User: The target is a bacterial DUF3151 domain-containing protein.

Target sequence: MAVNIPFGVRVILPDDPDNSREQTEAAQTAFEAGQLDAAAYRERLNTIVRAYPTCLSAWAALGELSLPDDVIAAYAYFRTGYHRGLDRGRASGWNGAQQLPWEHESNRGFLRCLYGLMLAATEINEASEAARTREFLFVLDPENPFEIEPPE

Starting minibinder: MASEDEIERALREFYRRNRRAFWREYRARYRGASRESEHRRLFSILYGFAYVNFGDVDYDWIYDLAWEFLAE

Predicted starting complex, target first:
């Protein structure tokens, strides 16, 4: 076990596979521009995760799309992307306690999944998980990119 | 699958090596934080470290262990 792992080191995760982050961003841009309706956007995202089950950006987008209307589905999507992100981190040498700053695009899919999980856990009154994920966001990026209420 | 003894040894060594830097940085950023706030932060770090390195770990056990570490 690697017990000599320094605290406070900033890590950049490997990006989503191939160009799947770019595909996700293009679909999201088209949706926001009104060029795709929600059903077509969801189908585009489903196609991406079928081809790339480890694309964190697409799991995050599915969760974000679902959150207003189906918090349980959103929770499942965010949880899936969160766990895939933990796996990617482990495979790349991230120890689970080092920072993953938002400023690096390849970290954003994981952070979006974690933040979405916090929101979904809060909505369903899973208080201990909501508190844990909130604290973990501050561990991973102390600059608070989601502007959530700081812990006391 | 790692045993609780193996996980605990790893967590204790991780904390031993990093505690001074961690608390220095935390307390500089969050002046006057309560013991409860310190516990929540330490718990989150230990749970993240344990999960990434050992997989699915007992949530409540890590929660209690974080209190033990904080008391030292």

All structures and outcomes here are model predictions, untested by experiment. In the first round, what does Gly48Tyr/Tyr51Gly do to the binder?

Model: It ranks far worse than the starting design, which remains the template. On binder helix 2, Gly48 grazes target Asn95 and Gly96, while Tyr51 hydrogen-bonds to target His83 and rests against it and Leu86. The variant cannot be placed reliably. Crowding at 48 or a gap at 51 could be responsible, but the replacements are not tested separately.

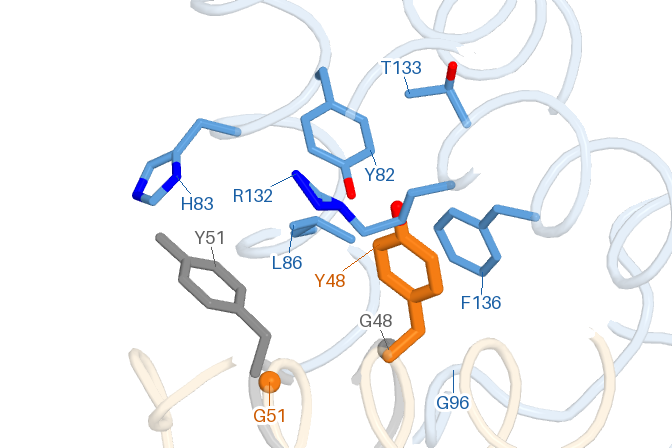
Gly48Tyr/Tyr51Gly, with old side chains in gray, new ones in orange and target residues, including His83, Leu86 and Gly96, in blue. Here and below, any dashes link polar atoms that lie close in one sampled model; the text goes by what most predictions agree on, which may be fewer bonds.

User: What about Arg41Ser?

Model: Computed binding goes down sharply. Binder Arg41, on helix 2, forms a salt bridge with target Glu135, and with serine no dependable pose emerges. The short side chain probably cannot reach this part of the target.

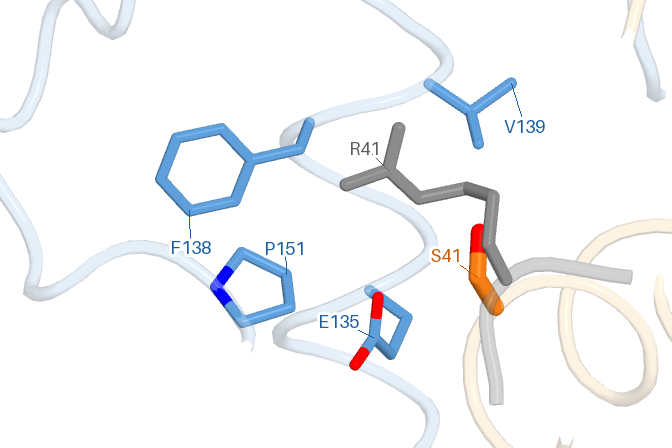
Arg41Ser near target Glu135 and Val139.

User: How does Glu25Val fare?

Model: It underperforms badly in silico. Glu25 on binder helix 1 lies against target Phe7, whereas the valine variant has no trustworthy placement. Valine is shorter and suits helices less well, so it may fit poorly despite being hydrophobic.

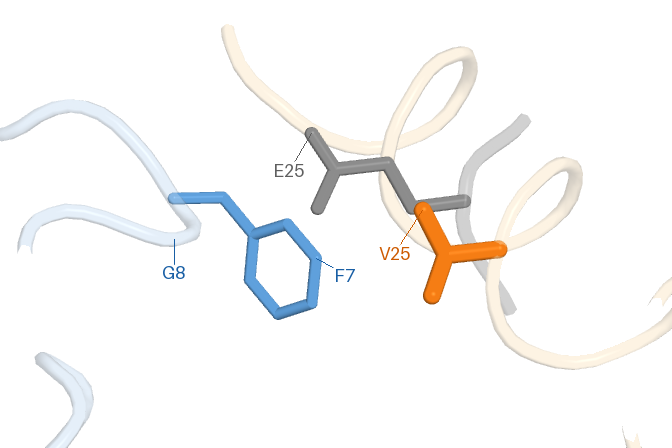
Glu25Val beside target Phe7 and Gly8.

User: And Asn18Lys?

Model: This replacement is computed to be strongly unfavorable. Asn18 on binder helix 1 touches target Phe7 and hydrogen-bonds to its backbone. With lysine the pose is uncertain, plausibly because a long, charged side chain cannot reproduce the compact amide's bonding geometry.

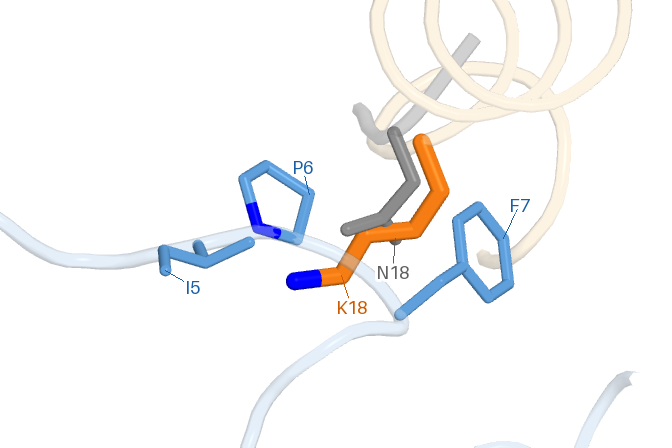
Asn18Lys with target Ile5, Pro6 and Phe7.

User: What happens with Tyr30Arg?

Model: It ranks better and becomes the template. Tyr30, in a binder loop, leans on target Pro151. Arginine keeps that contact, hydrogen-bonds to the proline's backbone and forms a salt bridge with target Glu135, so its reach and positive charge appear to suit this acidic patch. Elsewhere, binder Arg41 gains contact with target Val139, and binder Tyr59 adds a hydrogen bond to target Ser128.

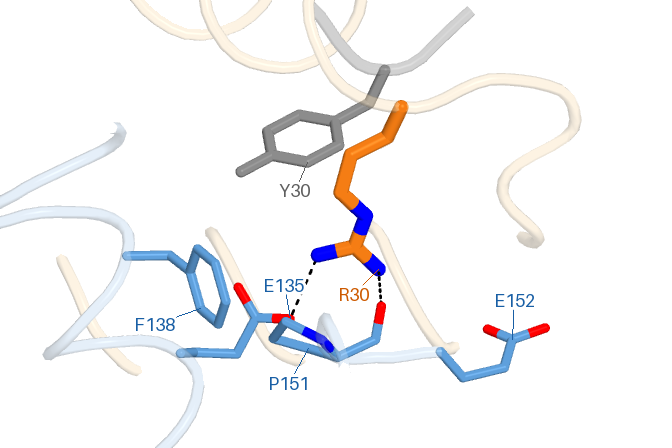
Tyr30Arg among target Glu135, Pro151 and Glu152.

User: What does Gly32Ser do?

Model: It ranks far worse. Gly32 in the binder loop has no lasting target contact, and serine only brushes target Glu152. Binder Arg30 gains a hydrogen bond to that residue's backbone, while binder Arg29 loses its salt bridge to target Glu143. These shifts do not clearly explain the drop; the loop may need glycine's flexibility.

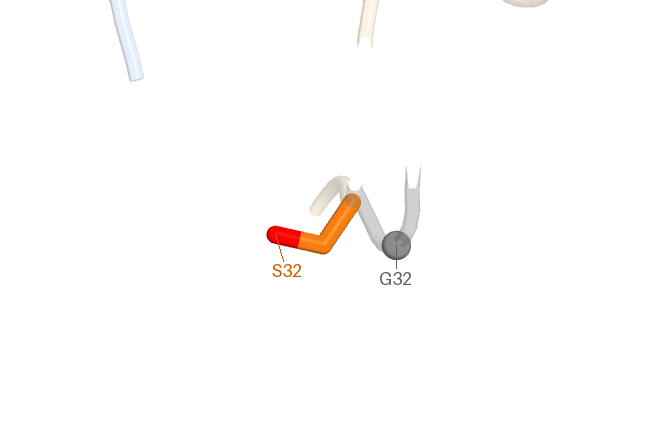
Gly32Ser, with no target residue close enough to draw.

User: How about Arg41Tyr/Ser44Ala?

Model: The pair outperforms the template in silico, and both replacements carry forward. Binder position 41 gives up its salt bridge to target Glu135 but stays against Val139. At 44, also on helix 2, alanine keeps serine's contact with target Glu135 and adds Phe136. Better nonpolar packing may outweigh the losses, which include binder Arg29's salt bridge to target Glu143 and binder Arg30's hydrogen bond to target Pro151. This round alone cannot divide the credit.

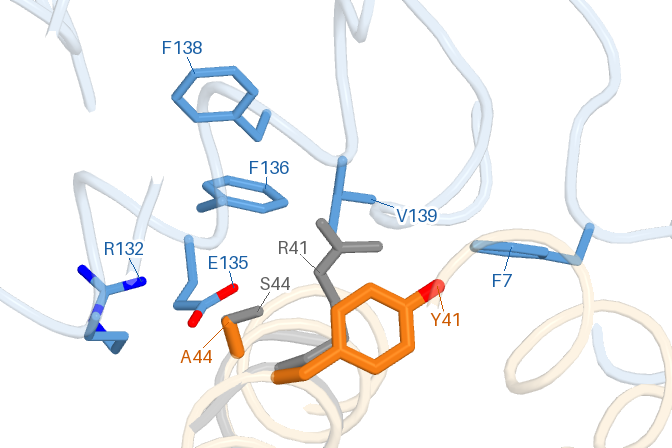
Arg41Tyr/Ser44Ala facing target Glu135, Phe136 and Val139.

User: What comes of Ile45Thr?

Model: Computed binding goes down steeply. Ile45 on binder helix 2 nestles against target Phe7 and Val139, while threonine merely skims them and Ala97. Binder Ser37 picks up contact with target Glu152, but that apparently cannot offset a smaller, more polar side chain in a hydrophobic spot.

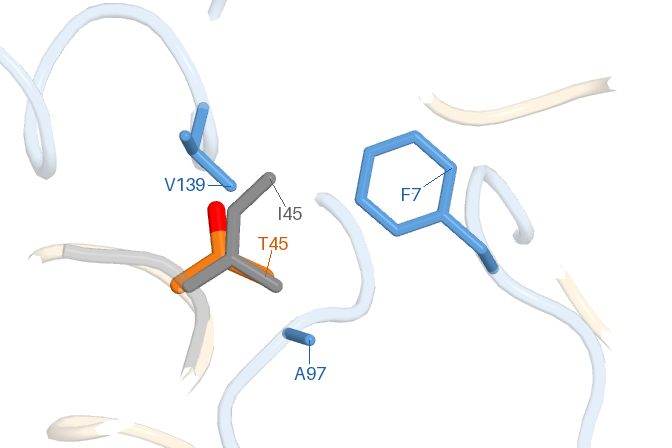
Ile45Thr with target Phe7, Ala97 and Val139.

User: And Phe22Ile/Glu38Leu?

Model: It ranks about the same, so the template stays. Isoleucine at 22, on binder helix 1, meets target Phe7 as phenylalanine does, suggesting that a ring is not essential there. Position 38 on helix 2 makes no steady target contact with either side chain.

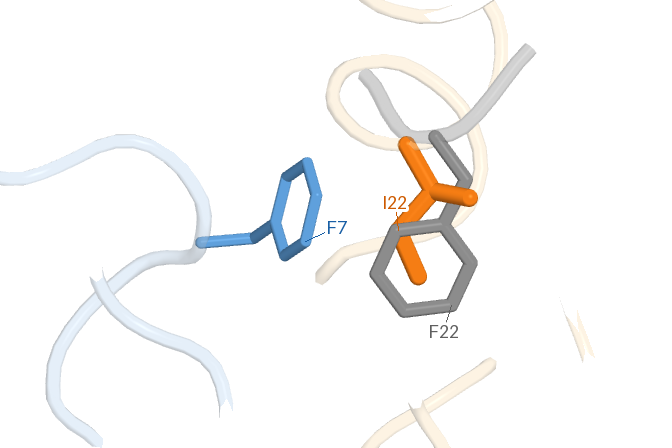
Phe22Ile beside target Phe7.

User: What is the effect of Glu13Ala/Ala44Ser?

Model: It is computed to be unfavorable. Glu13 on binder helix 1 touches target Val3, a contact alanine loses. At binder position 44, serine and alanine both sit against target Glu135 and Phe136. The cost could come from the lost contact, from a hydroxyl beside the aromatic ring, or from both.

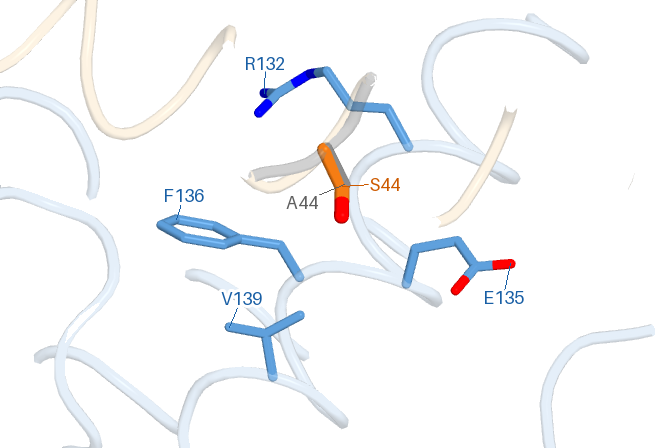
Ala44Ser near target Glu135 and Phe136.

User: How does Val52Gln/Tyr59Asn compare?

Model: It ranks far worse. Val52 on binder helix 2 fits among target Leu86, Arg90, Trp94, Asn95 and Gly96, its backbone hydrogen-bonded to Arg90. Tyr59 on binder helix 3 hydrogen-bonds to target Ser128 and lies against it and Arg132. The variant yields no reliable complex, and either polar amide might spoil the packing.

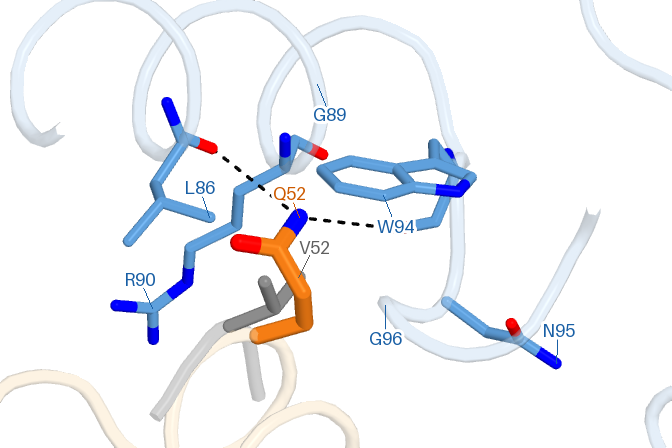
Val52Gln among target Leu86, Arg90 and Trp94.

User: What about Arg30Leu?

Model: Leucine underperforms in silico by a wide margin. It loses arginine's salt bridge to target Glu135 and its contact with Pro151, making no stable contact of its own. Neighboring binder Arg31 takes over both partners, yet the ranking does not recover, suggesting that it matters which loop position supplies the charge.

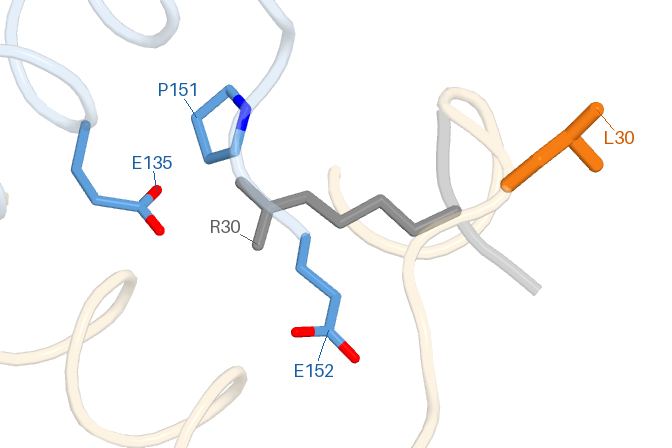
Arg30Leu with target Glu135, Pro151 and Glu152.

User: And Ala44Leu?

Model: That is computed to be highly unfavorable. Binder Ala44 sits against target Glu135 and Phe136, and with leucine the binder finds no convincing position. The likely reason is that this spot has room for only a small side chain.

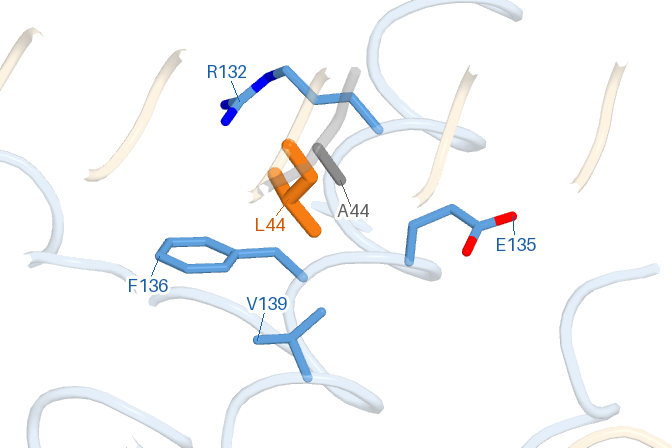
Ala44Leu facing target Arg132, Glu135 and Phe136.

User: What does Arg17His/Tyr59Arg give?

Model: Computed binding goes down. On binder helix 1, histidine still touches target Asn4 but loses Arg17's hydrogen bond to it and the contact with Val3. At binder position 59, arginine keeps the hydrogen bond to target Ser128's backbone and adds a salt bridge to Glu129. However, it loses tyrosine's packing and its bond to the serine side chain, and brings a positive charge near target Arg132. Repulsion may contribute, though neither replacement is isolated.

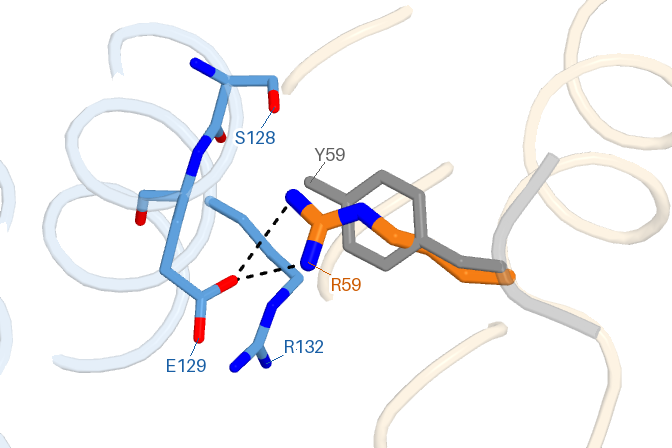
Tyr59Arg near target Ser128, Glu129 and Arg132.

User: How does Asn18Val/Arg29Trp do?

Model: It ranks much worse. Binder Asn18 touches target Phe7 and bonds to its backbone, while Arg29 on helix 1 has no persistent contact in this template. The variant's pose is unresolved. Valine's side chain cannot hydrogen-bond, which fits the lysine result at 18, but the bulky tryptophan may also interfere.

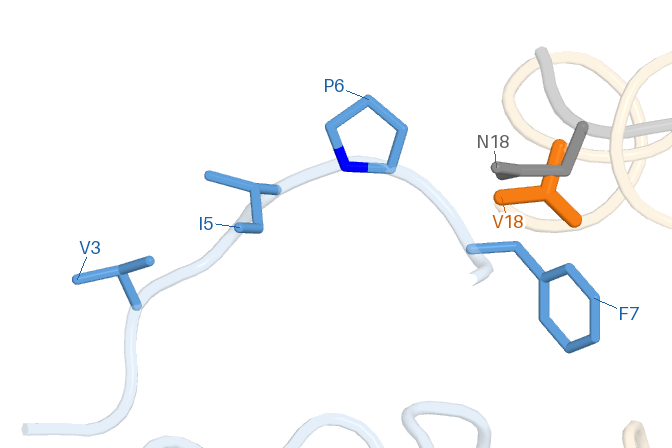
Asn18Val beside target Ile5, Pro6 and Phe7.

User: What happens with Tyr51Glu?

Model: Computed binding goes up, making this the new template. Binder Tyr51 rests against target His83 and Leu86. Glutamate keeps the Leu86 contact, touches and hydrogen-bonds to target Tyr82, and forms a salt bridge with target Arg132. Engaging these polar partners probably more than repays the loss of the ring.

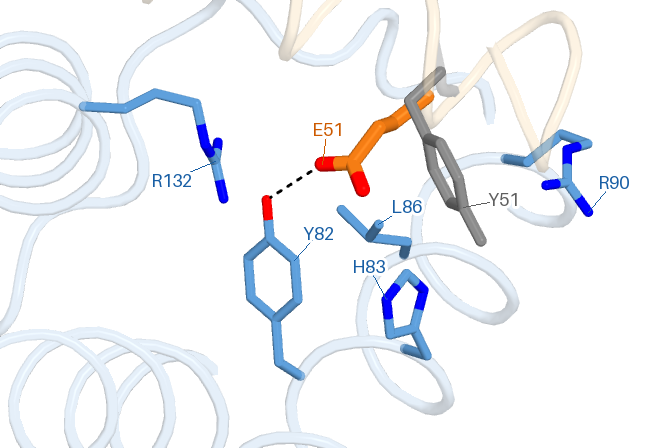
Tyr51Glu among target Tyr82, His83, Leu86 and Arg132.

User: And Tyr41Ile?

Model: It underperforms heavily in silico. Binder Tyr41 lies against target Val139, whereas isoleucine holds no steady contact, although binder Arg40 gains a salt bridge to target Glu135. Together with the serine result, this suggests that position 41 needs the reach of tyrosine or arginine.

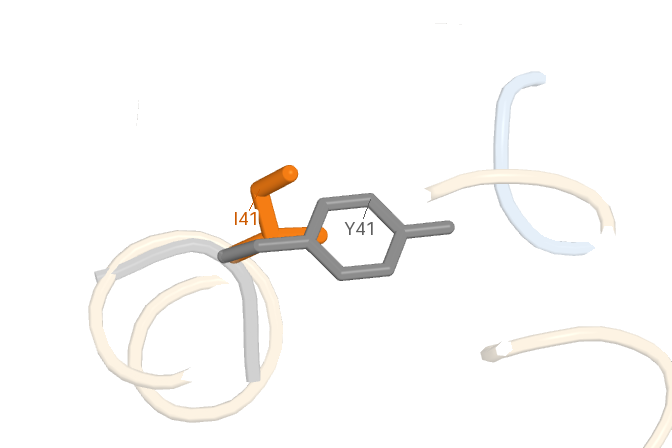
Tyr41Ile, with the old binder laid onto the new pose and no target residue near enough to draw.

User: What does Arg17Glu do?

Model: Computed binding is essentially unchanged, and the template keeps arginine. Binder Arg17 hydrogen-bonds to target Asn4, while glutamate has no lasting contact. That bond therefore seems to contribute little.

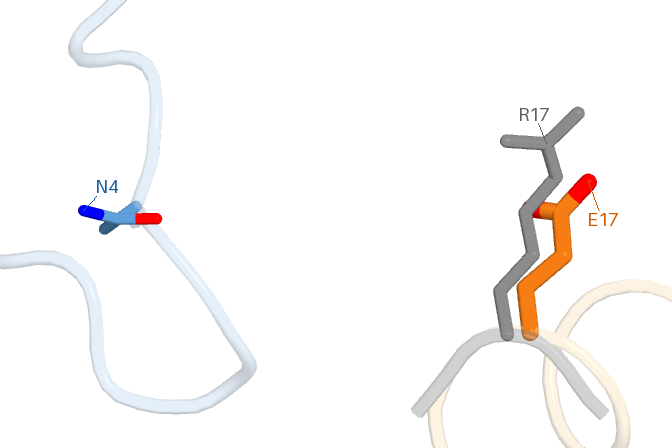
Arg17Glu near target Asn4.

User: How about Arg17His/Val52Tyr?

Model: The pair ranks far worse. Binder His17 keeps the hydrogen bond to target Asn4 and also rests against it. Binder Tyr52 retains most of valine's contacts and adds hydrogen bonds to the backbones of target Gly89, Arg90 and Trp94, but loses Leu86. Binder Phe14 and Phe49 also part from target Ala97 and Asn95, respectively, and binder Glu51 loses its salt bridge to target Arg132. Since position 17 tolerates even a charge reversal, the likelier cause is tyrosine's bulk displacing other contacts, though no variant isolates it.

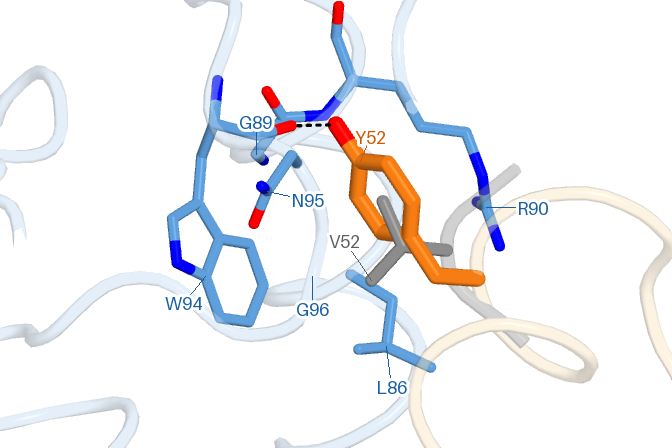
Val52Tyr among target Leu86, Gly89, Arg90 and Trp94.

User: Which design is best overall?

Model: The one carrying Tyr30Arg/Arg41Tyr/Ser44Ala/Tyr51Glu. It ranks far better than the start, and its interface is predicted with confidence.

Final sequence: MASEDEIERALREFYRRNRRAFWREYRARRRGASRESEHRYLFAILYGFAEVNFGDVDYDWIYDLAWEFLAE

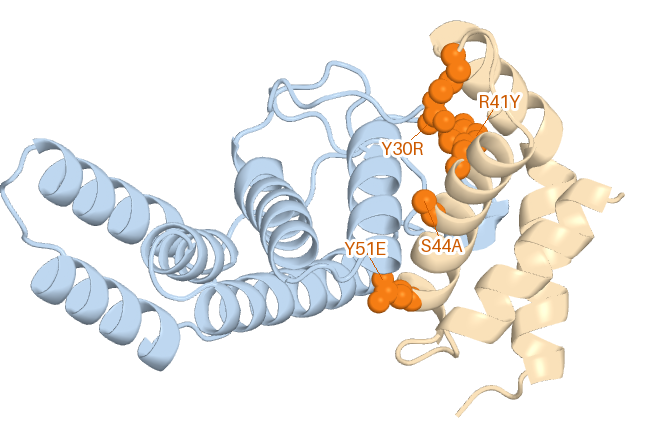
The whole final complex, with the target in pale blue, the binder in pale orange and side chains that differ from the start as orange spheres.

User: What does this target want from a binder?

Model: The predictions favor closely fitted side chains along binder helix 2: long Tyr41 reaching target Val139, small Ala44 against target Glu135 and Phe136, hydrophobic Ile45 against target Phe7 and Val139, and compact Val52 by target Leu86 and Trp94. They also favor complementary charges, with binder Arg30 pairing with target Glu135 and binder Glu51 with target Arg132.

Around these, the best design keeps binder Asn18 and Glu25 at target Phe7, Gly32 in the binder loop, and binder Tyr59 at target Ser128 and Arg132. Binder positions 17, 22 and 38 look more tolerant, although the evidence for 22 and 38, as for 48, 52 and 59, comes only from paired replacements.

The predictions argue against bulk at 44 and probably at 48 and 52, shorter side chains at 41, a small polar one at 45, and leucine at 30. Positive charge near target Arg132 is also suspect, as are new hydrogen bonds that come at the cost of the surrounding fit.